# Side-chain edits in a nanobody against a Burkholderiales superoxide dismutase domain protein

The target is a superoxide dismutase copper/zinc binding domain-containing protein from Burkholderiales.

Target sequence: MPDAESAVAVLRTADGREAGKVTLVEVPSGVRLVVEATGLTPGQHGFHIHTNGACEAAPDATTGKSVAFGAAGGHFDPHATKHHGAPGDAPTHSHAGELPNLVADANGRATLQYVNAHVTLAPGPGSVAGRSLIVHADPDDYTTNPAGNSGPRVLCGRIEVAGAK

Starting nanobody, numbered sequentially along its chain: EVQLVESGGGLVQPGGSLTLSCAASGFTSGILYSAWYRQAPGKKRELVAYIFFDGLIDYMKSVKGRFTISRDNAKNSVYLQMNSLRAEDTAVYYCAALTWTGRGHYWGQGTLVTVSS

All structures and outcomes described here are computed predictions, and none is measured in an assay.

## Round 1: Y59V

The starting nanobody is the first template, the design against which an edit is judged. Y59V replaces its CDR2 residue Tyr59, which only grazes target Pro28. If the binder undergoes this edit, the complex is predicted to form less readily, and the template is unchanged.

The variant has no reliably modelled binding position. So slight an original contact does not explain the loss.

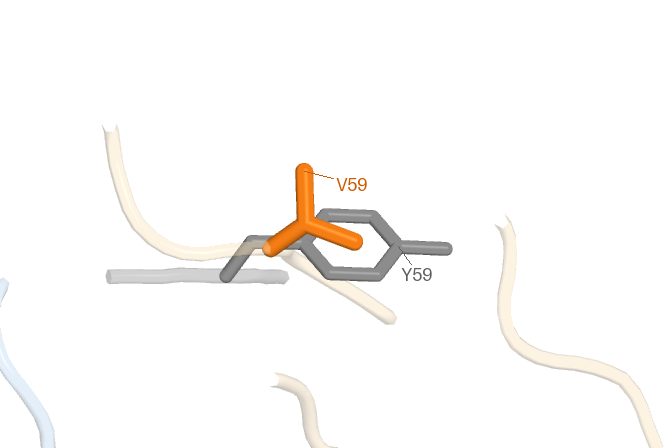
Close-up of Y59V, with the old side chain gray and the new one orange; target residues, blue in close-ups, are too distant to be drawn here. Each close-up shows one of several predicted models, with close polar atoms joined by dashes; the text follows the consensus of the predictions, so the two can differ.

## Round 2: L32F

L32F puts an aromatic ring in place of CDR1 Leu32, which rests against Thr23 and Val34 on the target's strands. The variant is predicted to bind less tightly than the template and is set aside.

Its placement on the target is uncertain. Phenylalanine is still hydrophobic, so the likely difficulty is fitting a larger, rigid side chain into this space.

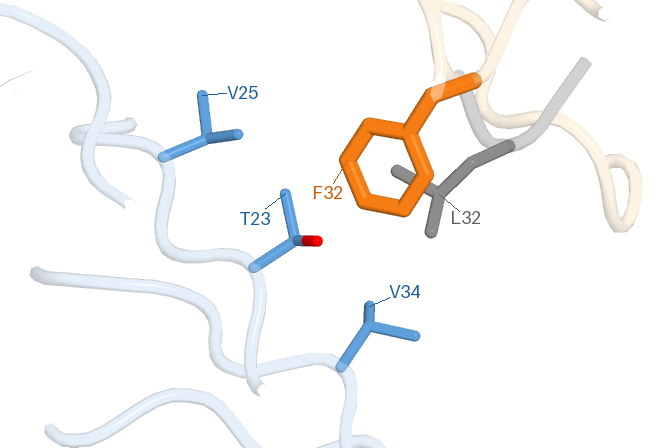
Binder edit L32F with target Thr23, Val25 and Val34.

## Round 3: L56E

Leu56 in CDR2 lies against target Arg32, and L56E gives it a negative charge. In the presence of this edit, predicted binding appears diminished, so leucine stays.

No dependable complex emerges to show whether a salt bridge forms. Binder Asp54 already pairs with target Arg32 in the template. A second acid may repel Asp54 while giving up leucine's nonpolar contact with the arginine.

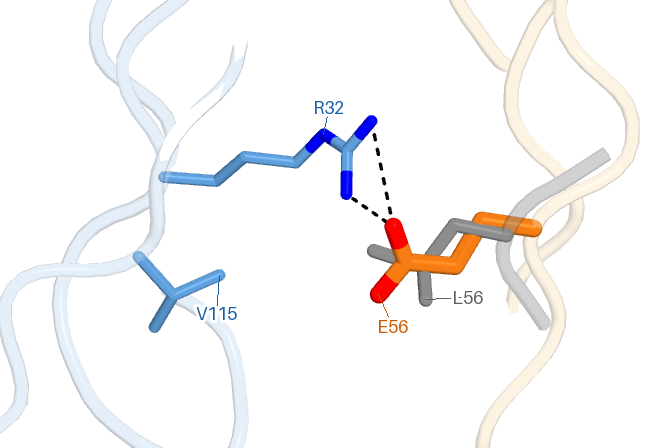
Binder edit L56E with target Arg32 and Val115.

## Round 4: F52Q

F52Q substitutes a polar amide for CDR2 Phe52, whose ring spans target Val25, Arg32 and Val34. As modelled, the edit appears to impair binding, and it is not kept.

The contacts of Gln52 cannot be assigned with confidence. Glutamine probably makes a poor cover for the two target valines, whose side chains offer it no hydrogen bonds.

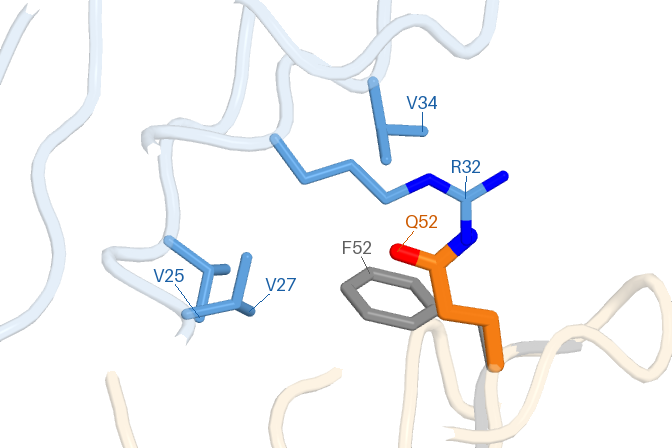
The F52Q variant laid onto the template's pose, with target Val25, Val27, Arg32 and Val34.

## Round 5: L98G

L98G removes the side chain of CDR3 Leu98, which is in light contact with target Ser6, Thr23 and Val25. The variant is a weaker predicted binder than the template and is dropped.

How it sits on the target is unresolved. Leucine's shape may support the CDR3 loop, whereas glycine would leave a gap and loosen the backbone.

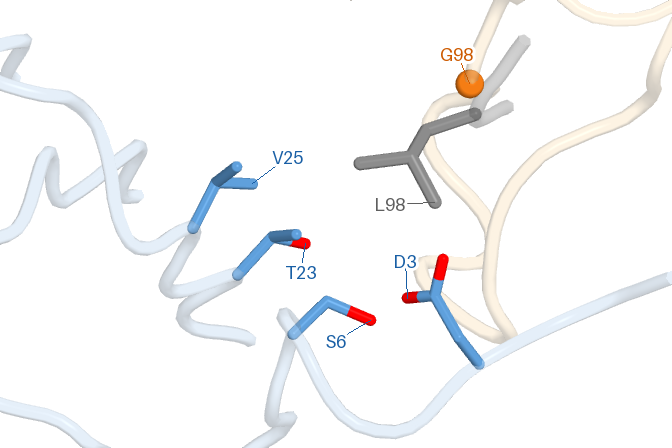
Binder edit L98G with target Asp3, Ser6, Thr23 and Val25.

## Round 6: F53Y

Phe53 in CDR2 leans on target Gln113, and F53Y adds a hydroxyl to its ring. With this edit, the complex is expected to form less readily, so the template keeps phenylalanine.

The new ring cannot be placed reliably. One possibility is that the hydroxyl loses contact with water without finding a well-positioned hydrogen-bond partner.

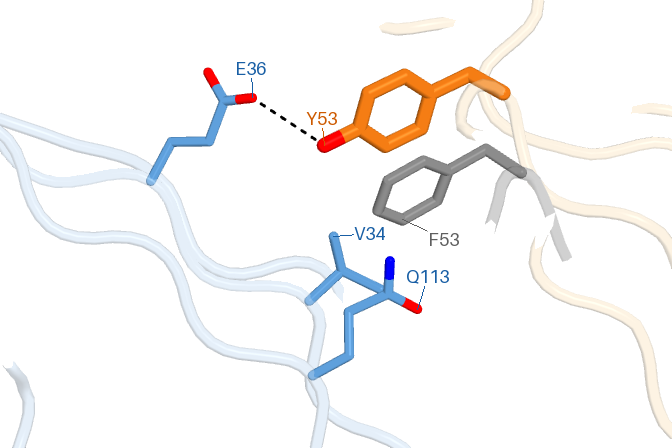
Binder edit F53Y with target Val34, Glu36 and Gln113.

## Round 7: G104S

G104S adds a small polar side chain at CDR3 Gly104, which skims target Asp3, Ser6 and Ala162. The variant is computed to bind less tightly than the template, and glycine is retained.

Its binding geometry is uncertain. Glycine may permit a backbone turn, or a close approach to the target, that serine hinders.

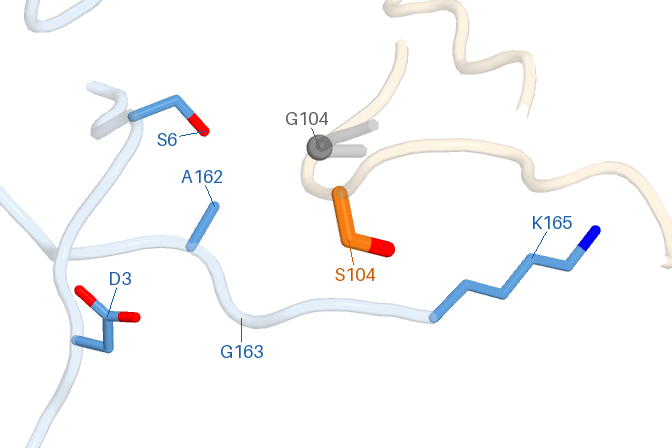
Binder edit G104S with target Asp3, Ser6, Ala162, Gly163 and Lys165.

## Round 8: T101W

Thr101 in CDR3 just reaches target Lys21, and T101W replaces it with a large indole. In the presence of this edit, predicted binding appears essentially unaffected, and the template stays as it is.

Trp101 lies against target Lys21, making fuller contact than threonine does. The position seems to have room for bulk, but the added contact brings no evident benefit.

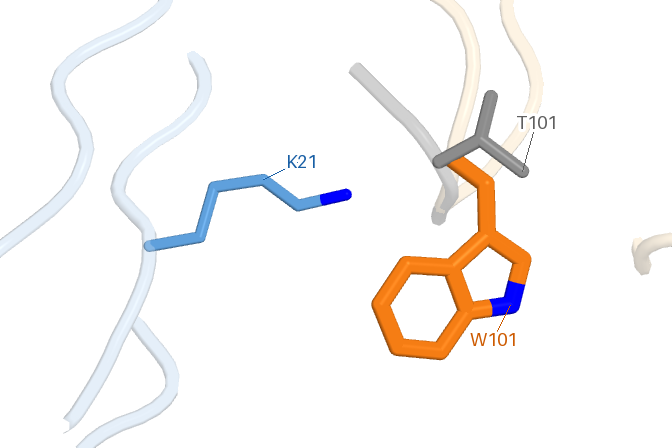
Binder edit T101W with target Lys21.

## Round 9: F52I

F52I exchanges the binder ring that covers target Val25, Arg32 and Val34 for a branched aliphatic side chain. The modelled edit appears to impair binding and is not carried forward.

No trustworthy arrangement of the complex results. Taken with F52Q, this suggests that hydrophobicity alone is insufficient, and that the reach and flat face of Phe52 matter.

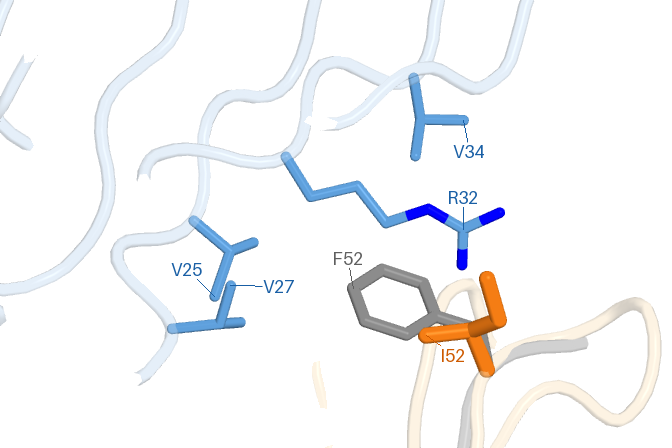
The F52I variant laid onto the template's pose, with target Val25, Val27, Arg32 and Val34.

## Round 10: F52E

F52E introduces an acid where binder Phe52 meets target Arg32, Val25 and Val34. This variant of the template is predicted to be a weaker binder, so Phe52 remains.

The glutamate's partners are undetermined. Any attraction to the arginine is probably outweighed by losing the ring and placing a charge over two valines.

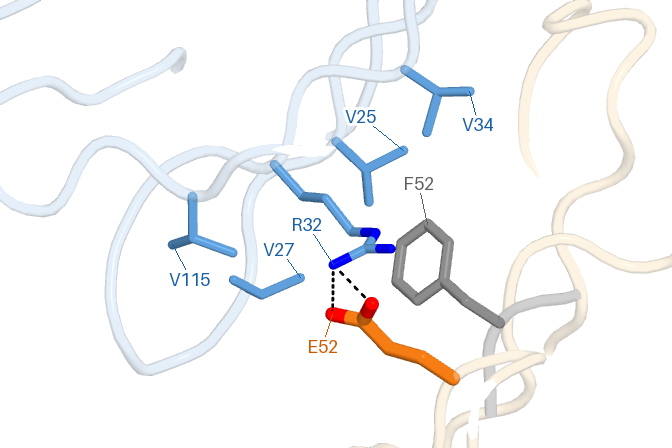
Binder edit F52E with target Val25, Val27, Arg32, Val34 and Val115.

## Round 11: L56D

L56D places a short acidic side chain where binder Leu56 contacts target Arg32. If the binder takes this edit, its complex is predicted to form less readily. The template is unchanged.

The variant cannot be positioned with confidence. Both acids fare poorly here, which points to the loss of nonpolar contact more than to side-chain length.

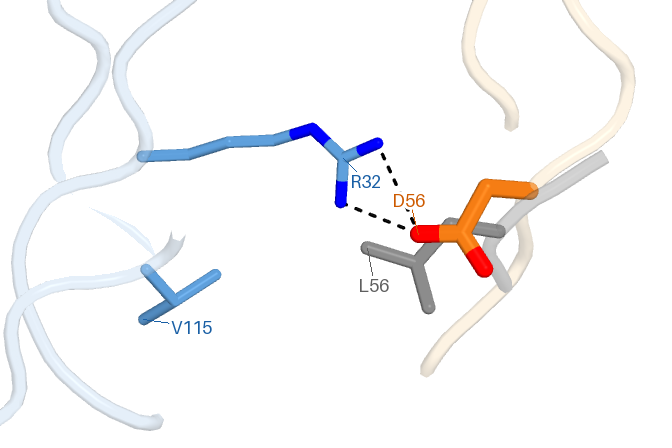
Binder edit L56D with target Arg32 and Val115.

## Round 12: L32I

L32I preserves the size of binder Leu32, which sits on target Thr23 and Val34, but moves its branch nearer the backbone. The variant is expected to bind less tightly than the template and is not adopted.

Its contacts remain unclear. Because the two residues are isomers, shape is the likely cause: isoleucine has less freedom to settle against the target.

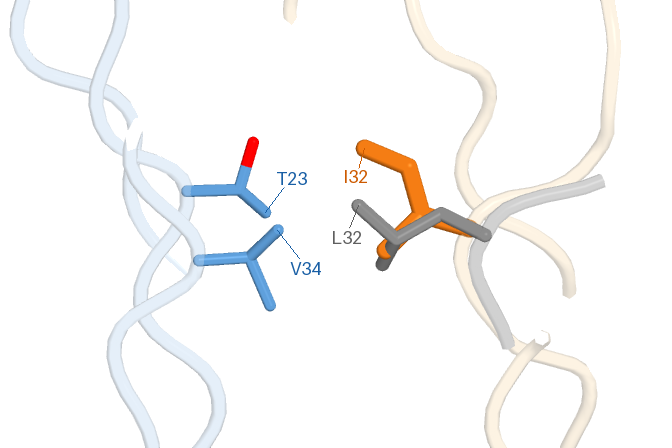
Binder edit L32I with target Thr23 and Val34.

## Round 13: L32M

L32M gives the same CDR1 position, facing target Thr23 and Val34, an unbranched, sulfur-containing side chain. In the presence of this edit, predicted binding appears enhanced, and the variant becomes the template.

Binder Met32 touches the same two residues, while framework Leu47 loses its contact with target Val27. With no new partner to explain the gain, a better fit is the plausible reason. Flexible methionine may follow this surface more closely than leucine, isoleucine or phenylalanine can.

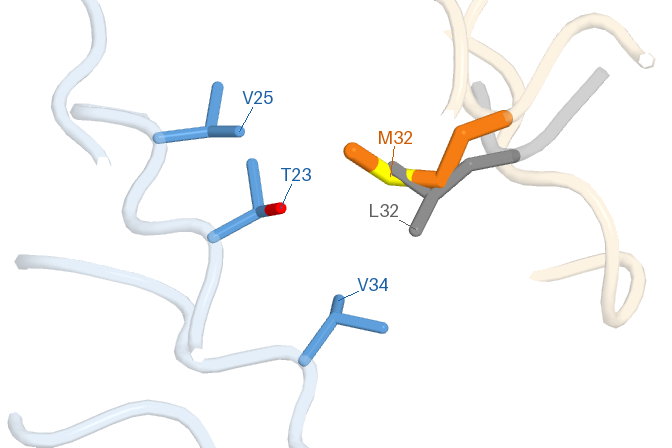
Binder edit L32M with target Thr23, Val25 and Val34.

## Round 14: L56Q

On the L32M template, L56Q replaces the leucine beside target Arg32 with a neutral amide. As modelled, the edit appears to impair binding severely, and Leu56 is kept.

No credible binding position is obtained. Since glutamine is uncharged, repulsion cannot account for every loss at this position. The likelier common cause is that polar side chains cannot replace leucine's hydrophobic packing.

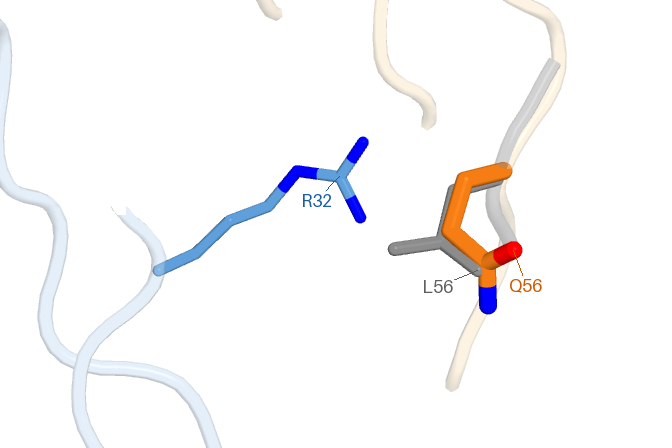
Binder edit L56Q with target Arg32.

## Round 15: G102S

G102S adds a hydroxyl-bearing side chain at CDR3 Gly102, which has marginal contact with target Val8, Lys21 and Ala162. The variant is a stronger predicted binder, making L32M+G102S the template.

Ser102 forms a backbone hydrogen bond with target Lys21. Elsewhere, binder Arg45 gains salt bridges with target Asp3 and Glu5, and binder His105 gains a hydrogen bond to target Ser6. Serine is less flexible than glycine and may steady CDR3 in a shape that favors these polar contacts.

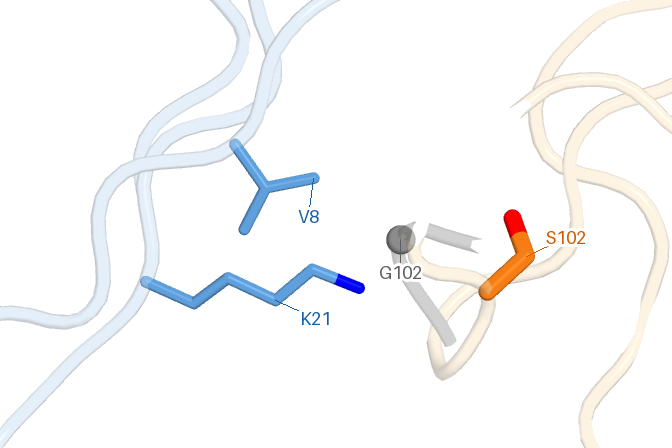
Binder edit G102S with target Val8 and Lys21.

## Round 16: F52R

F52R puts a long, positively charged side chain where binder Phe52 covers target Val25, Arg32 and Val34. With this edit, the complex is predicted to form far less readily, and the template stands.

The variant's orientation on the target is unreliable. Like the other replacements here, arginine removes the aromatic ring, and it probably adds repulsion from target Arg32.

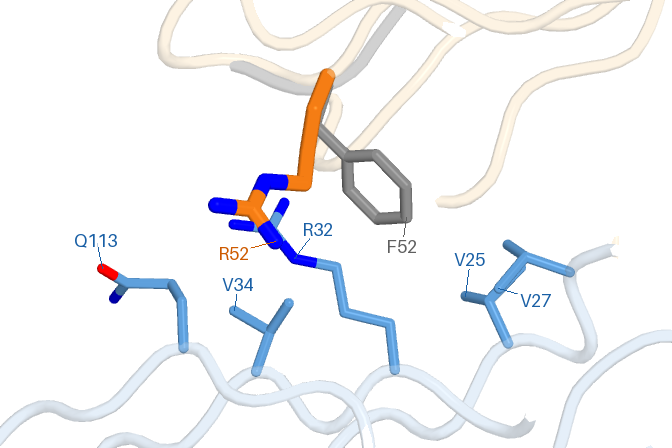
The F52R variant laid onto the template's pose, with target Val25, Val27, Arg32, Val34 and Gln113.

## Round 17: Y33F

Tyr33 in CDR1 rests on target Val25, and Y33F removes its hydroxyl. The variant is computed to bind more tightly than the template, so L32M+Y33F+G102S is carried forward.

Phe33 keeps the contact with target Val25, and the contacts alone do not explain the gain. A wholly nonpolar ring may be easier to bury against valine.

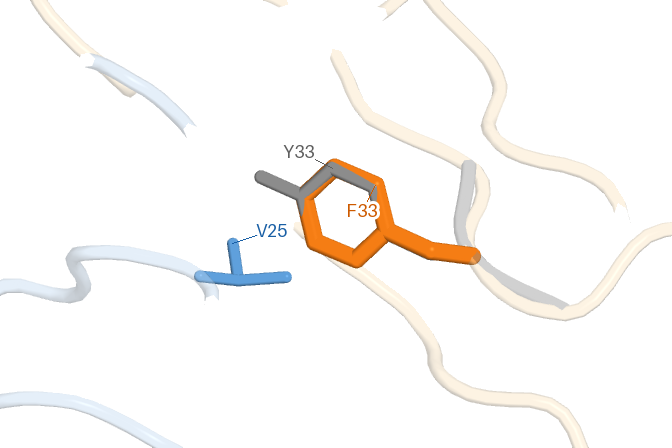
Binder edit Y33F with target Val25.

## Round 18: L98M

L98M substitutes a longer, unbranched side chain for CDR3 Leu98, which brushes target Ser6, Thr23 and Val25. In the presence of this edit, predicted binding appears greatly diminished, and leucine stays.

Met98 makes fuller contact with target Ser6 and Thr23, which does not account for the loss. Together with L98G, the result suggests that leucine's particular branched shape supports CDR3.

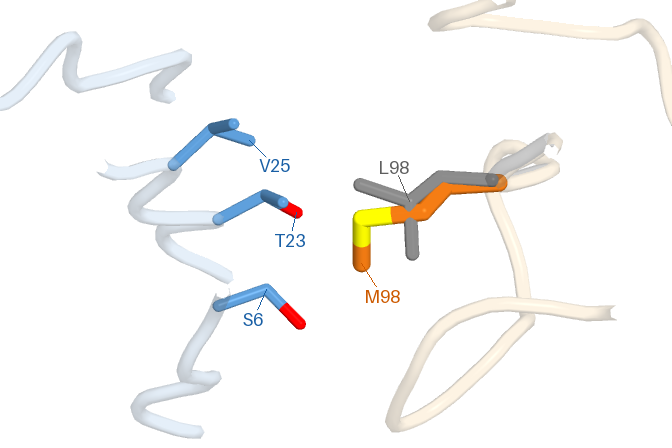
Binder edit L98M with target Ser6, Thr23 and Val25.

## The final design and what the predictions favor

The best design overall is L32M+Y33F+G102S. Its predicted binding is far better than that of the starting nanobody, and its interface is modelled with moderate confidence.

Final sequence: EVQLVESGGGLVQPGGSLTLSCAASGFTSGIMFSAWYRQAPGKKRELVAYIFFDGLIDYMKSVKGRFTISRDNAKNSVYLQMNSLRAEDTAVYYCAALTWTSRGHYWGQGTLVTVSS

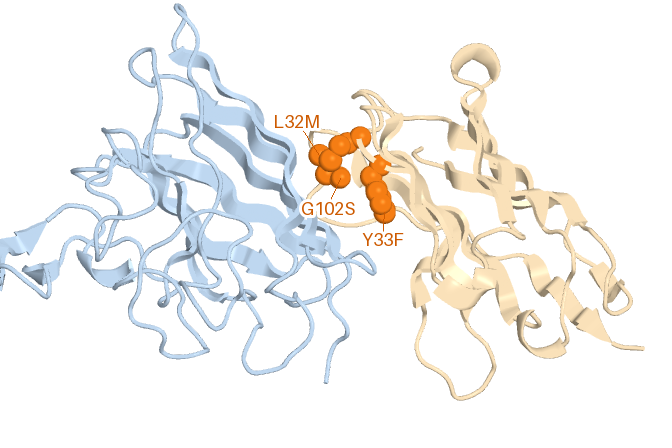
The whole final complex, with the target pale blue, the binder pale orange and the side chains that differ from the start as orange spheres.

The predictions favor a closely fitted nonpolar surface over the target's strands. On the binder, this means flexible Met32 against target Thr23 and Val34, and Phe33 on target Val25. In CDR2, it means aromatic Phe52 across target Val25, Arg32 and Val34, Phe53 against target Val34 and Gln113, and hydrophobic Leu56 along target Arg32. In CDR3, they favor branched Leu98, glycine at 104, and Ser102 with its backbone hydrogen bond to target Lys21. Binder position 101 accepts either threonine or tryptophan.

Other modelled contacts surround this core, though no edit tests them directly. Binder Asp54, Lys44 and Arg45 form salt bridges with target Arg32, Asp3 and Glu5, respectively. Binder Trp100 lies on target Val34 and Glu36, binder His105 hydrogen-bonds to target Ser6, and binder Leu47 and Tyr50 both meet target Val27 in the final complex.

The predictions disfavor polar or charged replacements at binder positions 52 and 56, even acids that might seem to complement the target's arginine. They also argue against isoleucine at 52, phenylalanine or isoleucine at 32, ring hydroxyls at 33 and 53, glycine or methionine at 98, and serine at 104.